Substitutions in a nanobody directed at an Actinomycetospora PH domain

The target was a pleckstrin homology (PH) domain-containing protein from Actinomycetospora, possibly represented here by a single domain.

Target sequence: MSLQGRIAESGQLAGPMRPEHRAGSVSHHGPGVQAIRRDILEGEQIYGIFGDRHGPTALIGVTNRRVLFMDAAYDDGRVALTSVPLKQIVSCSYITTVDQPVTEATVVGIKVGRNMFEVSCVSPEEAQDVHGLIMWHLIGL

Starting nanobody (VHH): QVQLQESGGGLVQAGGSLRLSCAASGNISSFYDAGWYRQAPGKEREFVAAIFLRGSKFYADSVKGRFTISRDNAKNTVYLQMNSLKPEDTAVYYCASTPEGYWGQGTQVTVSS

Co-folded model of the target and the binder:
């Protein structure tokens, strides 16, 4: 990151910060990030917006109630912002190649019904935070 | 099985501080990510703070800047330092851990104005 600890993030995950990358988190700029933030309901707490913008699901927002996927390649010339209530998530997976340990995975798979949303994270640490946040909030339901 | 025991709750004046502890016992190899929820009478249970095994920390907006979560892995204990307490922080505070979903019995925090 550029910016550690910080993360005047809401609920943080500690804050938003470098070239690319500011650790653990996608920049708070950009139309995908703004679309997710504008969709948040009153009383809903967003814990982070993640993803390195590769692959068909560019970003994931994680809140205390749902995940929000920004699908940059929904189909020809269209994008989607998809909300999935946490109770509808079937599984959350770390995805990596056969020759790497799952502790180095940077892709998180989230299964909803028959659909798999794969989010490419900027680091294994970001992938672990996404997976952990989803699991943590599921126990609170 | 993991058992979680909270301690440190009590009565405190607004502006004061308390430190909650959550001690894990039993099969502590299942004690991974942990944290705190709270529930005031007549309200839904709400997330307060979590600390993951690798050290990442997450807070509800309502407590950020006032509460600090930490852990001592040698003691299998998670702490919640609560500063600048407000009457709205009055609740039963529950320790919880994932992925198994273990919960403590809760400790009462009461903040008087």
């Amino acid at each position: 990151m550029s910016l550690q600890g910080r993360i005047a993030e809401s609920g943080q995950l500690a804050g938003p910060m470098r070239p690319e990358h500011r650790a653990g988190s996608v920049s708070h700029h950009g139309p995908g990030v703004q679309a997710i933030r504008r969709d948040i309901l009153e009383g809903e707490q967003i814990y982070g917006i993640f993803g390195d913008r590769h692959g068909p699901t560019a970003l994931i927002g994680v809140t205390n109630r749902r995940v929000l996927f920004m699908d940059a390649a929904y189909d020809d010339g269209r994008v989607a912002l998809t909300s999935v209530p946490l109770k509808q998530i079937v599984s959350c997976s770390y995805i990596t190649t056969v020759d790497q340990p799952v502790t180095e995975a940077t892709v998180v798979g989230i299964k909803v019904g028959r659909n798999m949303f794969e989010v490419s994270c900027v680091s294994p640490e970001e992938a672990q935070d996404v997976h952990g946040l989803i699991m943590w909030h599921l126990i609170g339901l | 099985q993991v058992q979680l025991q909270e301690s440190g709750g009590g009565l405190v004046q607004a502006g004061g501080s308390l430190r909650l502890s959550c001690a894990a016992s039993g099969n502590i190899s299942s004690f991974y990510d942990a944290g705190w929820y709270r529930q005031a009478p007549g309200k839904e249970r709400e997330f307060v703070a979590a600390i993951f095994l690798r050290g990442s920390k997450f807070y509800a907006d309502s407590v950020k800047g006032r509460f600090t979560i930490s852990r001592d892995n040698a003691k299998n204990t998670v702490y919640l330092q609560m500063n600048s307490l407000k009457p709205e922080d009055t609740a039963v505070y529950y320790c919880a851990s994932t992925p198994e979903g273990y919960w403590g019995q809760g400790t009462q925090v009461t903040v008087s104005s």

The site was the target's helical stretch from Glu125 to Gly140, together with Tyr47 on a strand. Initially, binder Tyr37, Phe47, Ala50, Phe52, Ala96 and Thr98 surrounded target Trp136, while binder Arg54, Ser56 and Phe58 met target Asp129. Numbering is sequential along each chain and follows no antibody scheme. All structures and effects described here were computed, not measured.

(1) With Ala96Gln, the predicted hold of the binder on the target loosened. This CDR3 alanine had packed against target Trp136, and the mutant could not be placed reliably. A longer, polar side chain probably fitted poorly beside the indole ring.

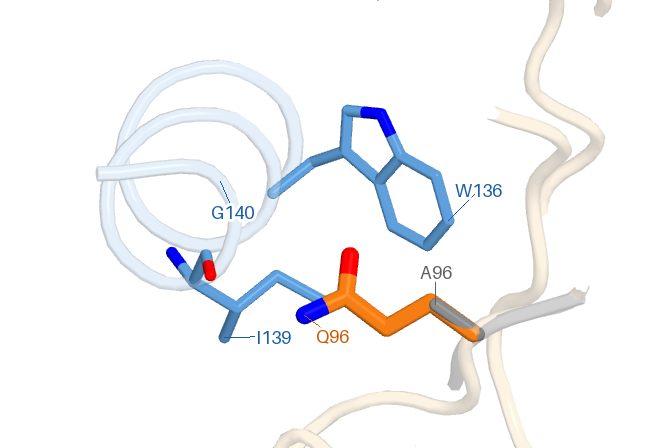
Ala96Gln overlaid on the earlier pose near target Trp136, Ile139 and Gly140, with the old side chain gray, the new one orange and target residues blue. The close-ups each come from a single predicted structure, whose polar contacts are dashed; some don't hold up in repeat predictions, and the text doesn't count them.

(2) The Phe58His mutant did essentially nothing to predicted binding and was not retained. In CDR2, phenylalanine had lain against target Asp129 and Leu133, whereas histidine kept only the Leu133 contact. Its flat ring apparently made an adequate replacement.

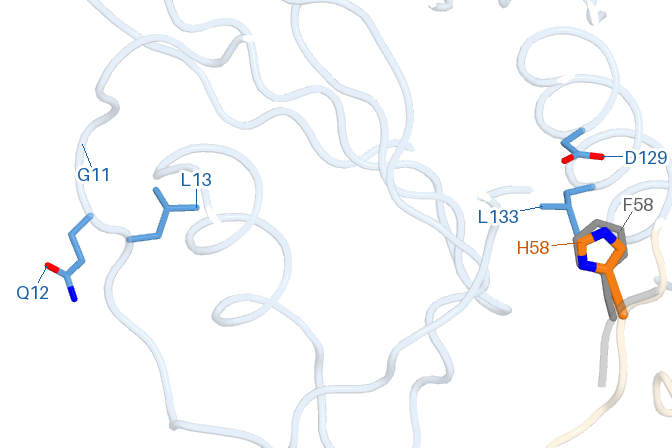
Phe58His with target Asp129 and Leu133.

(3) With Phe52Tyr in place, the binder was predicted to fall far short of the running best. The CDR2 phenylalanine had rested on target Gly132, Leu133 and Trp136; tyrosine gave no dependable binding arrangement. A ring lying so close to the helix may have left no room for a hydroxyl.

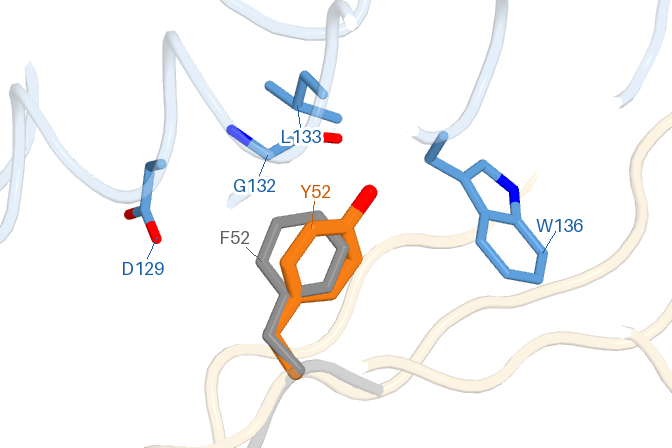
Phe52Tyr overlaid on the earlier pose near target Gly132, Leu133 and Trp136.

(4) Following Leu53Arg, the complex showed improved predicted binding, and this mutant became the running best. Neither residue at this CDR2 position touched the target consistently, so direct contacts did not explain the gain.

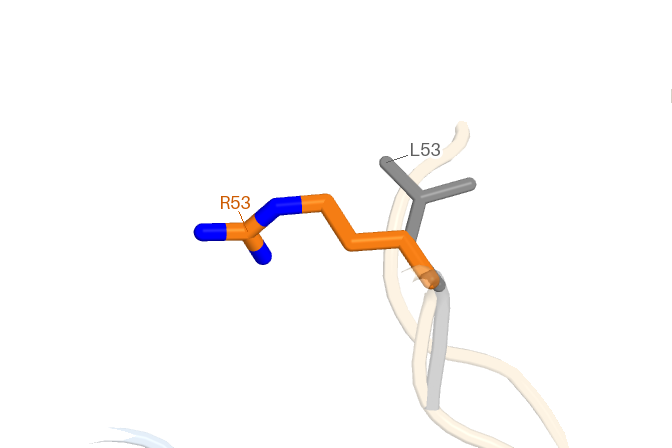
Leu53Arg, with no target residue near enough to be drawn.

(5) With Phe52Leu, the binder's modelled grip weakened. In the running best, Phe52 packed against target Asp129, Gly132 and Leu133. Leucine preserved the first two contacts but lost Leu133, suggesting that a smaller hydrophobic side chain covered too little of the helix.

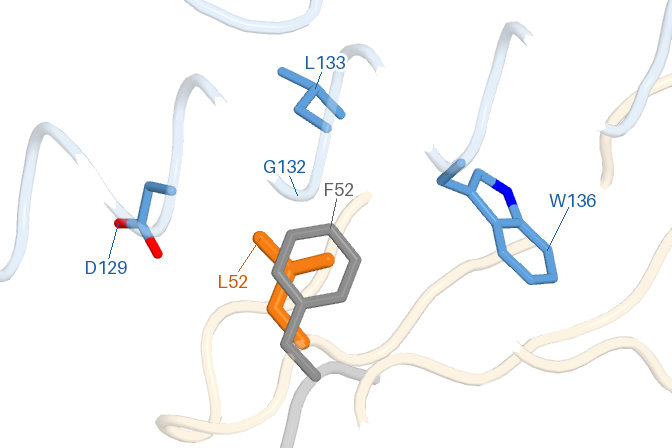
Phe52Leu with target Asp129, Gly132, Leu133 and Trp136.

(6) The Gly35Glu mutant greatly reduced predicted binding relative to the running best. This CDR1 glycine had only grazed target Trp136, and the mutant's position on the target was uncertain. Glutamate probably brought bulk and charge into a space better left to the tryptophan.

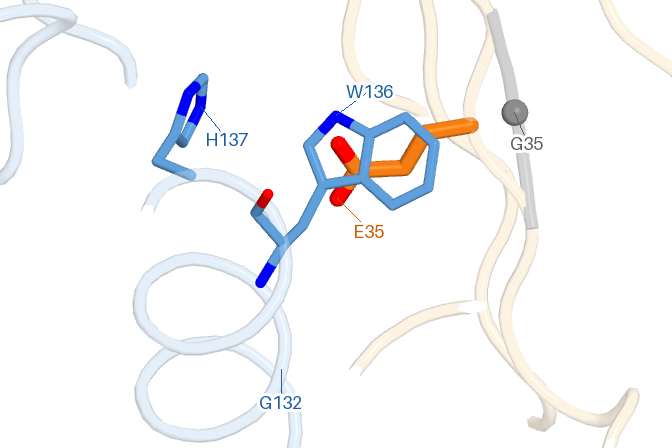
Gly35Glu overlaid on the earlier pose near target Gly132, Trp136 and His137.

(7) With Phe52Asn in place, the binder underperformed the running best by a wide predicted margin. No reliable pose emerged to replace the ring's packing on target Asp129, Gly132 and Leu133. Alongside the tyrosine and leucine mutants, this suggested a need for both the size and the nonpolar character of phenylalanine.

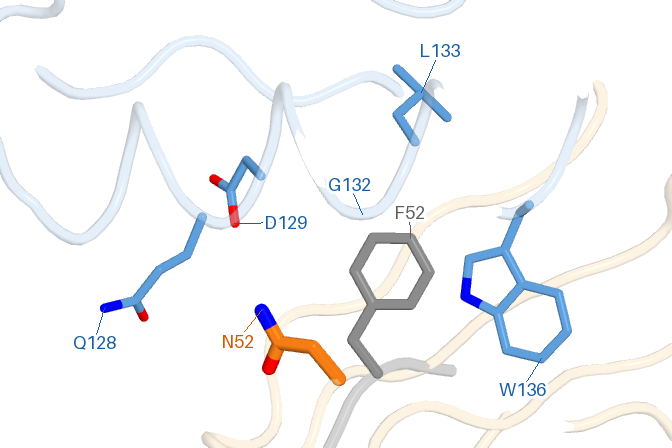
Phe52Asn with target Asp129, Gly132, Leu133 and Trp136.

(8) Following Phe58Leu, the complex showed severely impaired predicted binding. The phenylalanine had contacted target Asp129 and Leu133, but the mutant could not be positioned with confidence. Since histidine had been tolerated, ring shape appeared to matter more here than hydrophobicity.

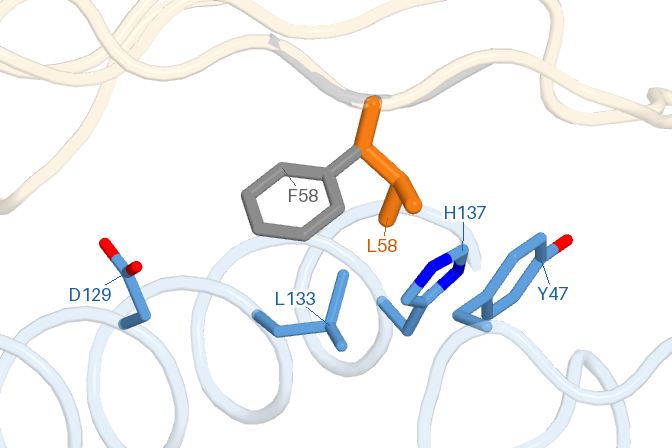
Phe58Leu overlaid on the earlier pose near target Tyr47, Asp129 and Leu133.

(9) With Asp33Asn, the predicted hold on the target tightened, and the substitution joined Leu53Arg in the running best. The CDR1 aspartate had brushed target Gly132; asparagine brushed both Gly132 and Trp136. Such light contacts explained little, although removing a negative charge may have suited a helix that carries acidic residues.

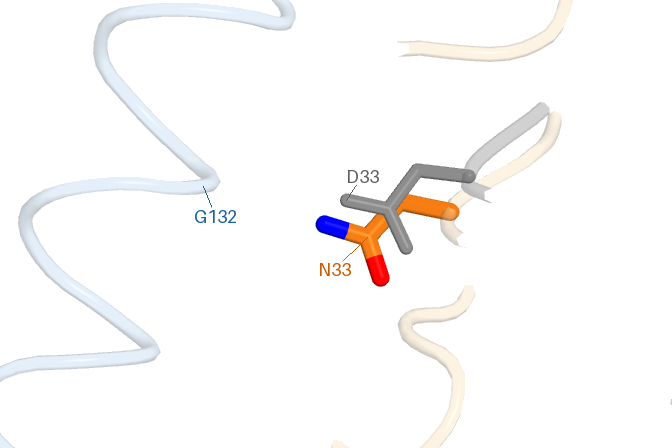
Asp33Asn with target Gly132.

(10) The Lys57Tyr mutant left predicted binding about where it had been and was not carried forward. The CDR2 lysine had no stable partner, whereas tyrosine hydrogen-bonded to the backbone of target Gly15. The binder also shifted on the target, and the new bond brought no net benefit.

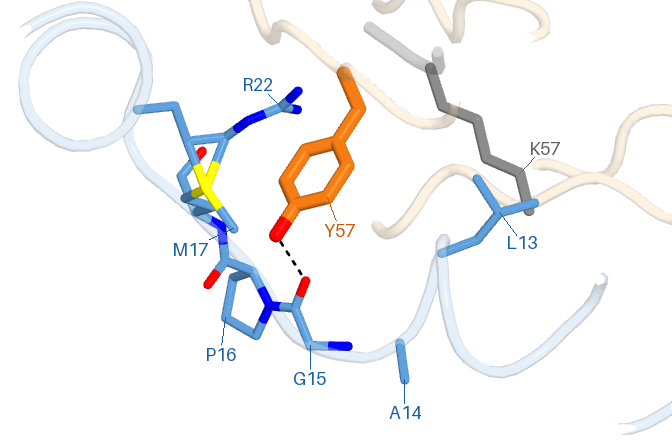
Lys57Tyr with target Ala14, Gly15 and Pro16.

(11) With Thr98Ile in place, the binder was computed to perform far below the running best. This CDR3 threonine had packed against target Trp136 and Ile139, and isoleucine yielded no trustworthy pose. Although the neighbours were hydrophobic, the extra bulk may have crowded them, or the threonine hydroxyl may have supported the loop.

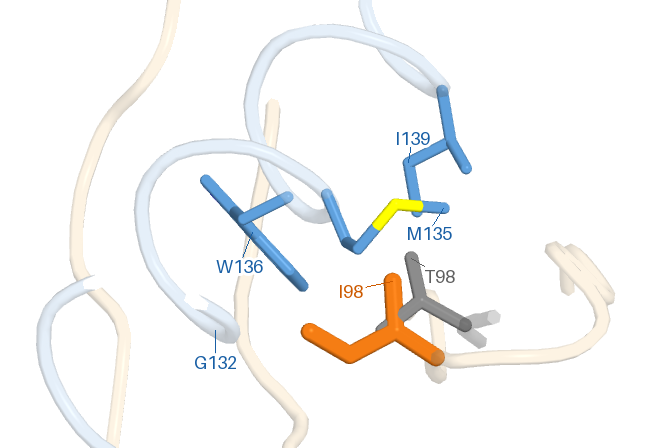
Thr98Ile with target Met135, Trp136 and Ile139.

(12) Following Ala34Thr, modelled binding was heavily impaired. The CDR1 alanine had made only glancing contact with target Trp136, and the mutant's placement was unresolved. That contact hardly accounted for the loss; a branched side chain may instead have disturbed the nanobody's own packing.

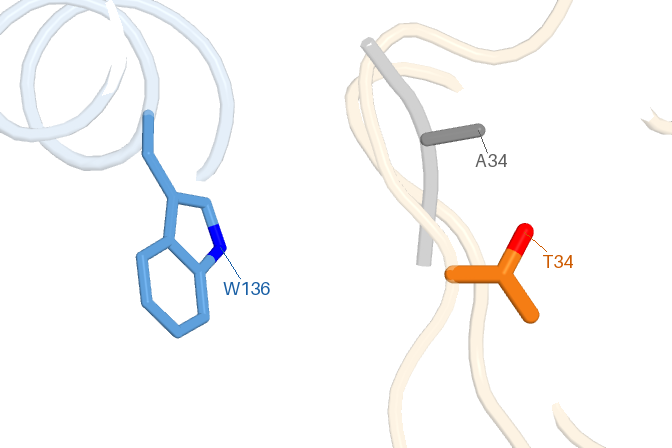
Ala34Thr with target Trp136.

(13) With Phe58Val, the binder's predicted hold loosened sharply. Valine gave no credible pose in which to assess the former contacts with target Asp129 and Leu133. Both aliphatic replacements had now fared badly, strengthening the inference that this position needed a flat ring.

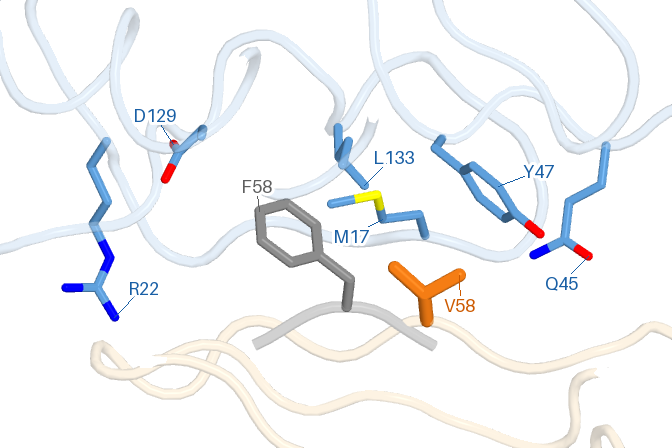
Phe58Val with target Tyr47, Asp129 and Leu133.

(14) The Gly35Asp mutant cut predicted binding drastically. Where glycine had just reached target Trp136, aspartate left the binding arrangement undetermined. The shorter acid was thus no remedy for the problem seen with glutamate, although these mutants could not separate the cost of charge from that of size.

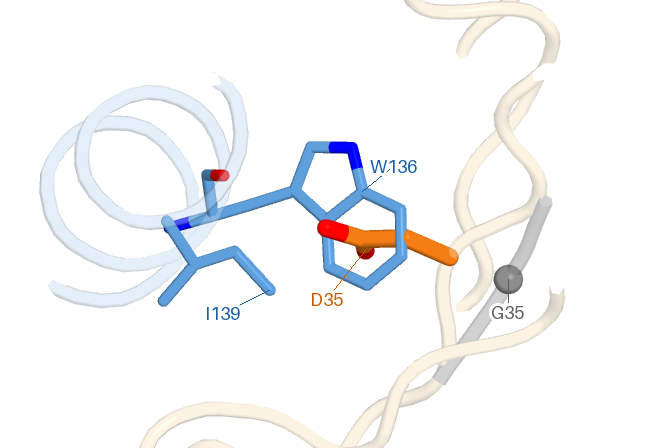
Gly35Asp overlaid on the earlier pose near target Trp136 and Ile139.

(15) With Arg54Gln in place, the binder was predicted to outperform the running best, and the substitution was kept. This CDR2 arginine had formed a salt bridge with target Asp129 in the starting design, but by this stage only hydrogen-bonded to target Gln128. Glutamine packed against Gln128 and hydrogen-bonded to Asp129. Elsewhere, binder Tyr37 gained contact with target Ile139, and binder Phe52 regained contact with target Trp136. The shorter side chain may have let the binder settle more closely along the helix.

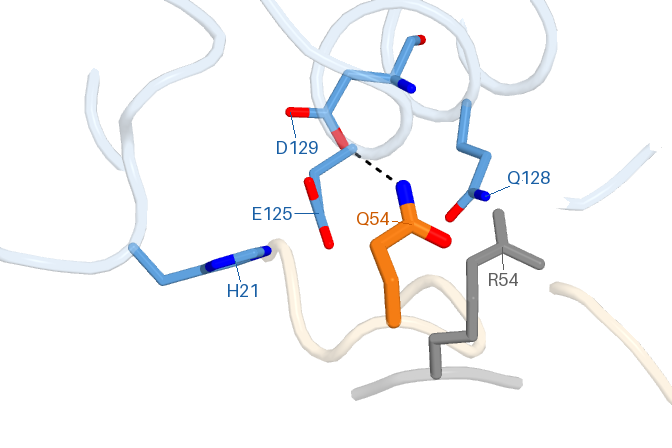
Arg54Gln with target Glu125, Gln128 and Asp129.

The best design overall carried Asp33Asn/Leu53Arg/Arg54Gln. Its predicted binding was far better than that of the starting nanobody, although the modelled interface was only moderately certain.

Final sequence: QVQLQESGGGLVQAGGSLRLSCAASGNISSFYNAGWYRQAPGKEREFVAAIFRQGSKFYADSVKGRFTISRDNAKNTVYLQMNSLKPEDTAVYYCASTPEGYWGQGTQVTVSS

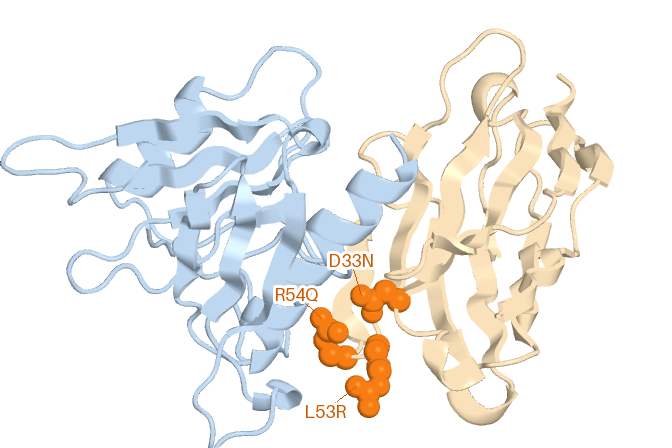
The final complex, with the target pale blue, the binder pale orange and side chains differing from the start shown as orange spheres.

Taken together, the predictions favored a binder that enclosed target Trp136 without crowding it. Binder Tyr37 hydrogen-bonded to this residue and Phe47 and Ala50 packed against it, while Thr98 and Trp103 covered target Ile139. Binder Tyr59 and Asp61 added hydrogen bonds to target Gln45. Of these positions, only 98 was varied.

Further along the helix, the predictions favored phenylalanine at binder position 52, over target Gly132 and Leu133, and a flat ring, phenylalanine or histidine, at 58. Neutral hydrogen-bonding side chains, Gln54 and Ser56, suited target Asp129; Asn33 and Arg53 were also preferred, for less evident reasons. They argued against enlarging binder Ala34, Gly35, Ala96 or Thr98 in the ways tested, especially with an acid at 35, against tyrosine or smaller side chains at 52, and against aliphatic replacements at 58.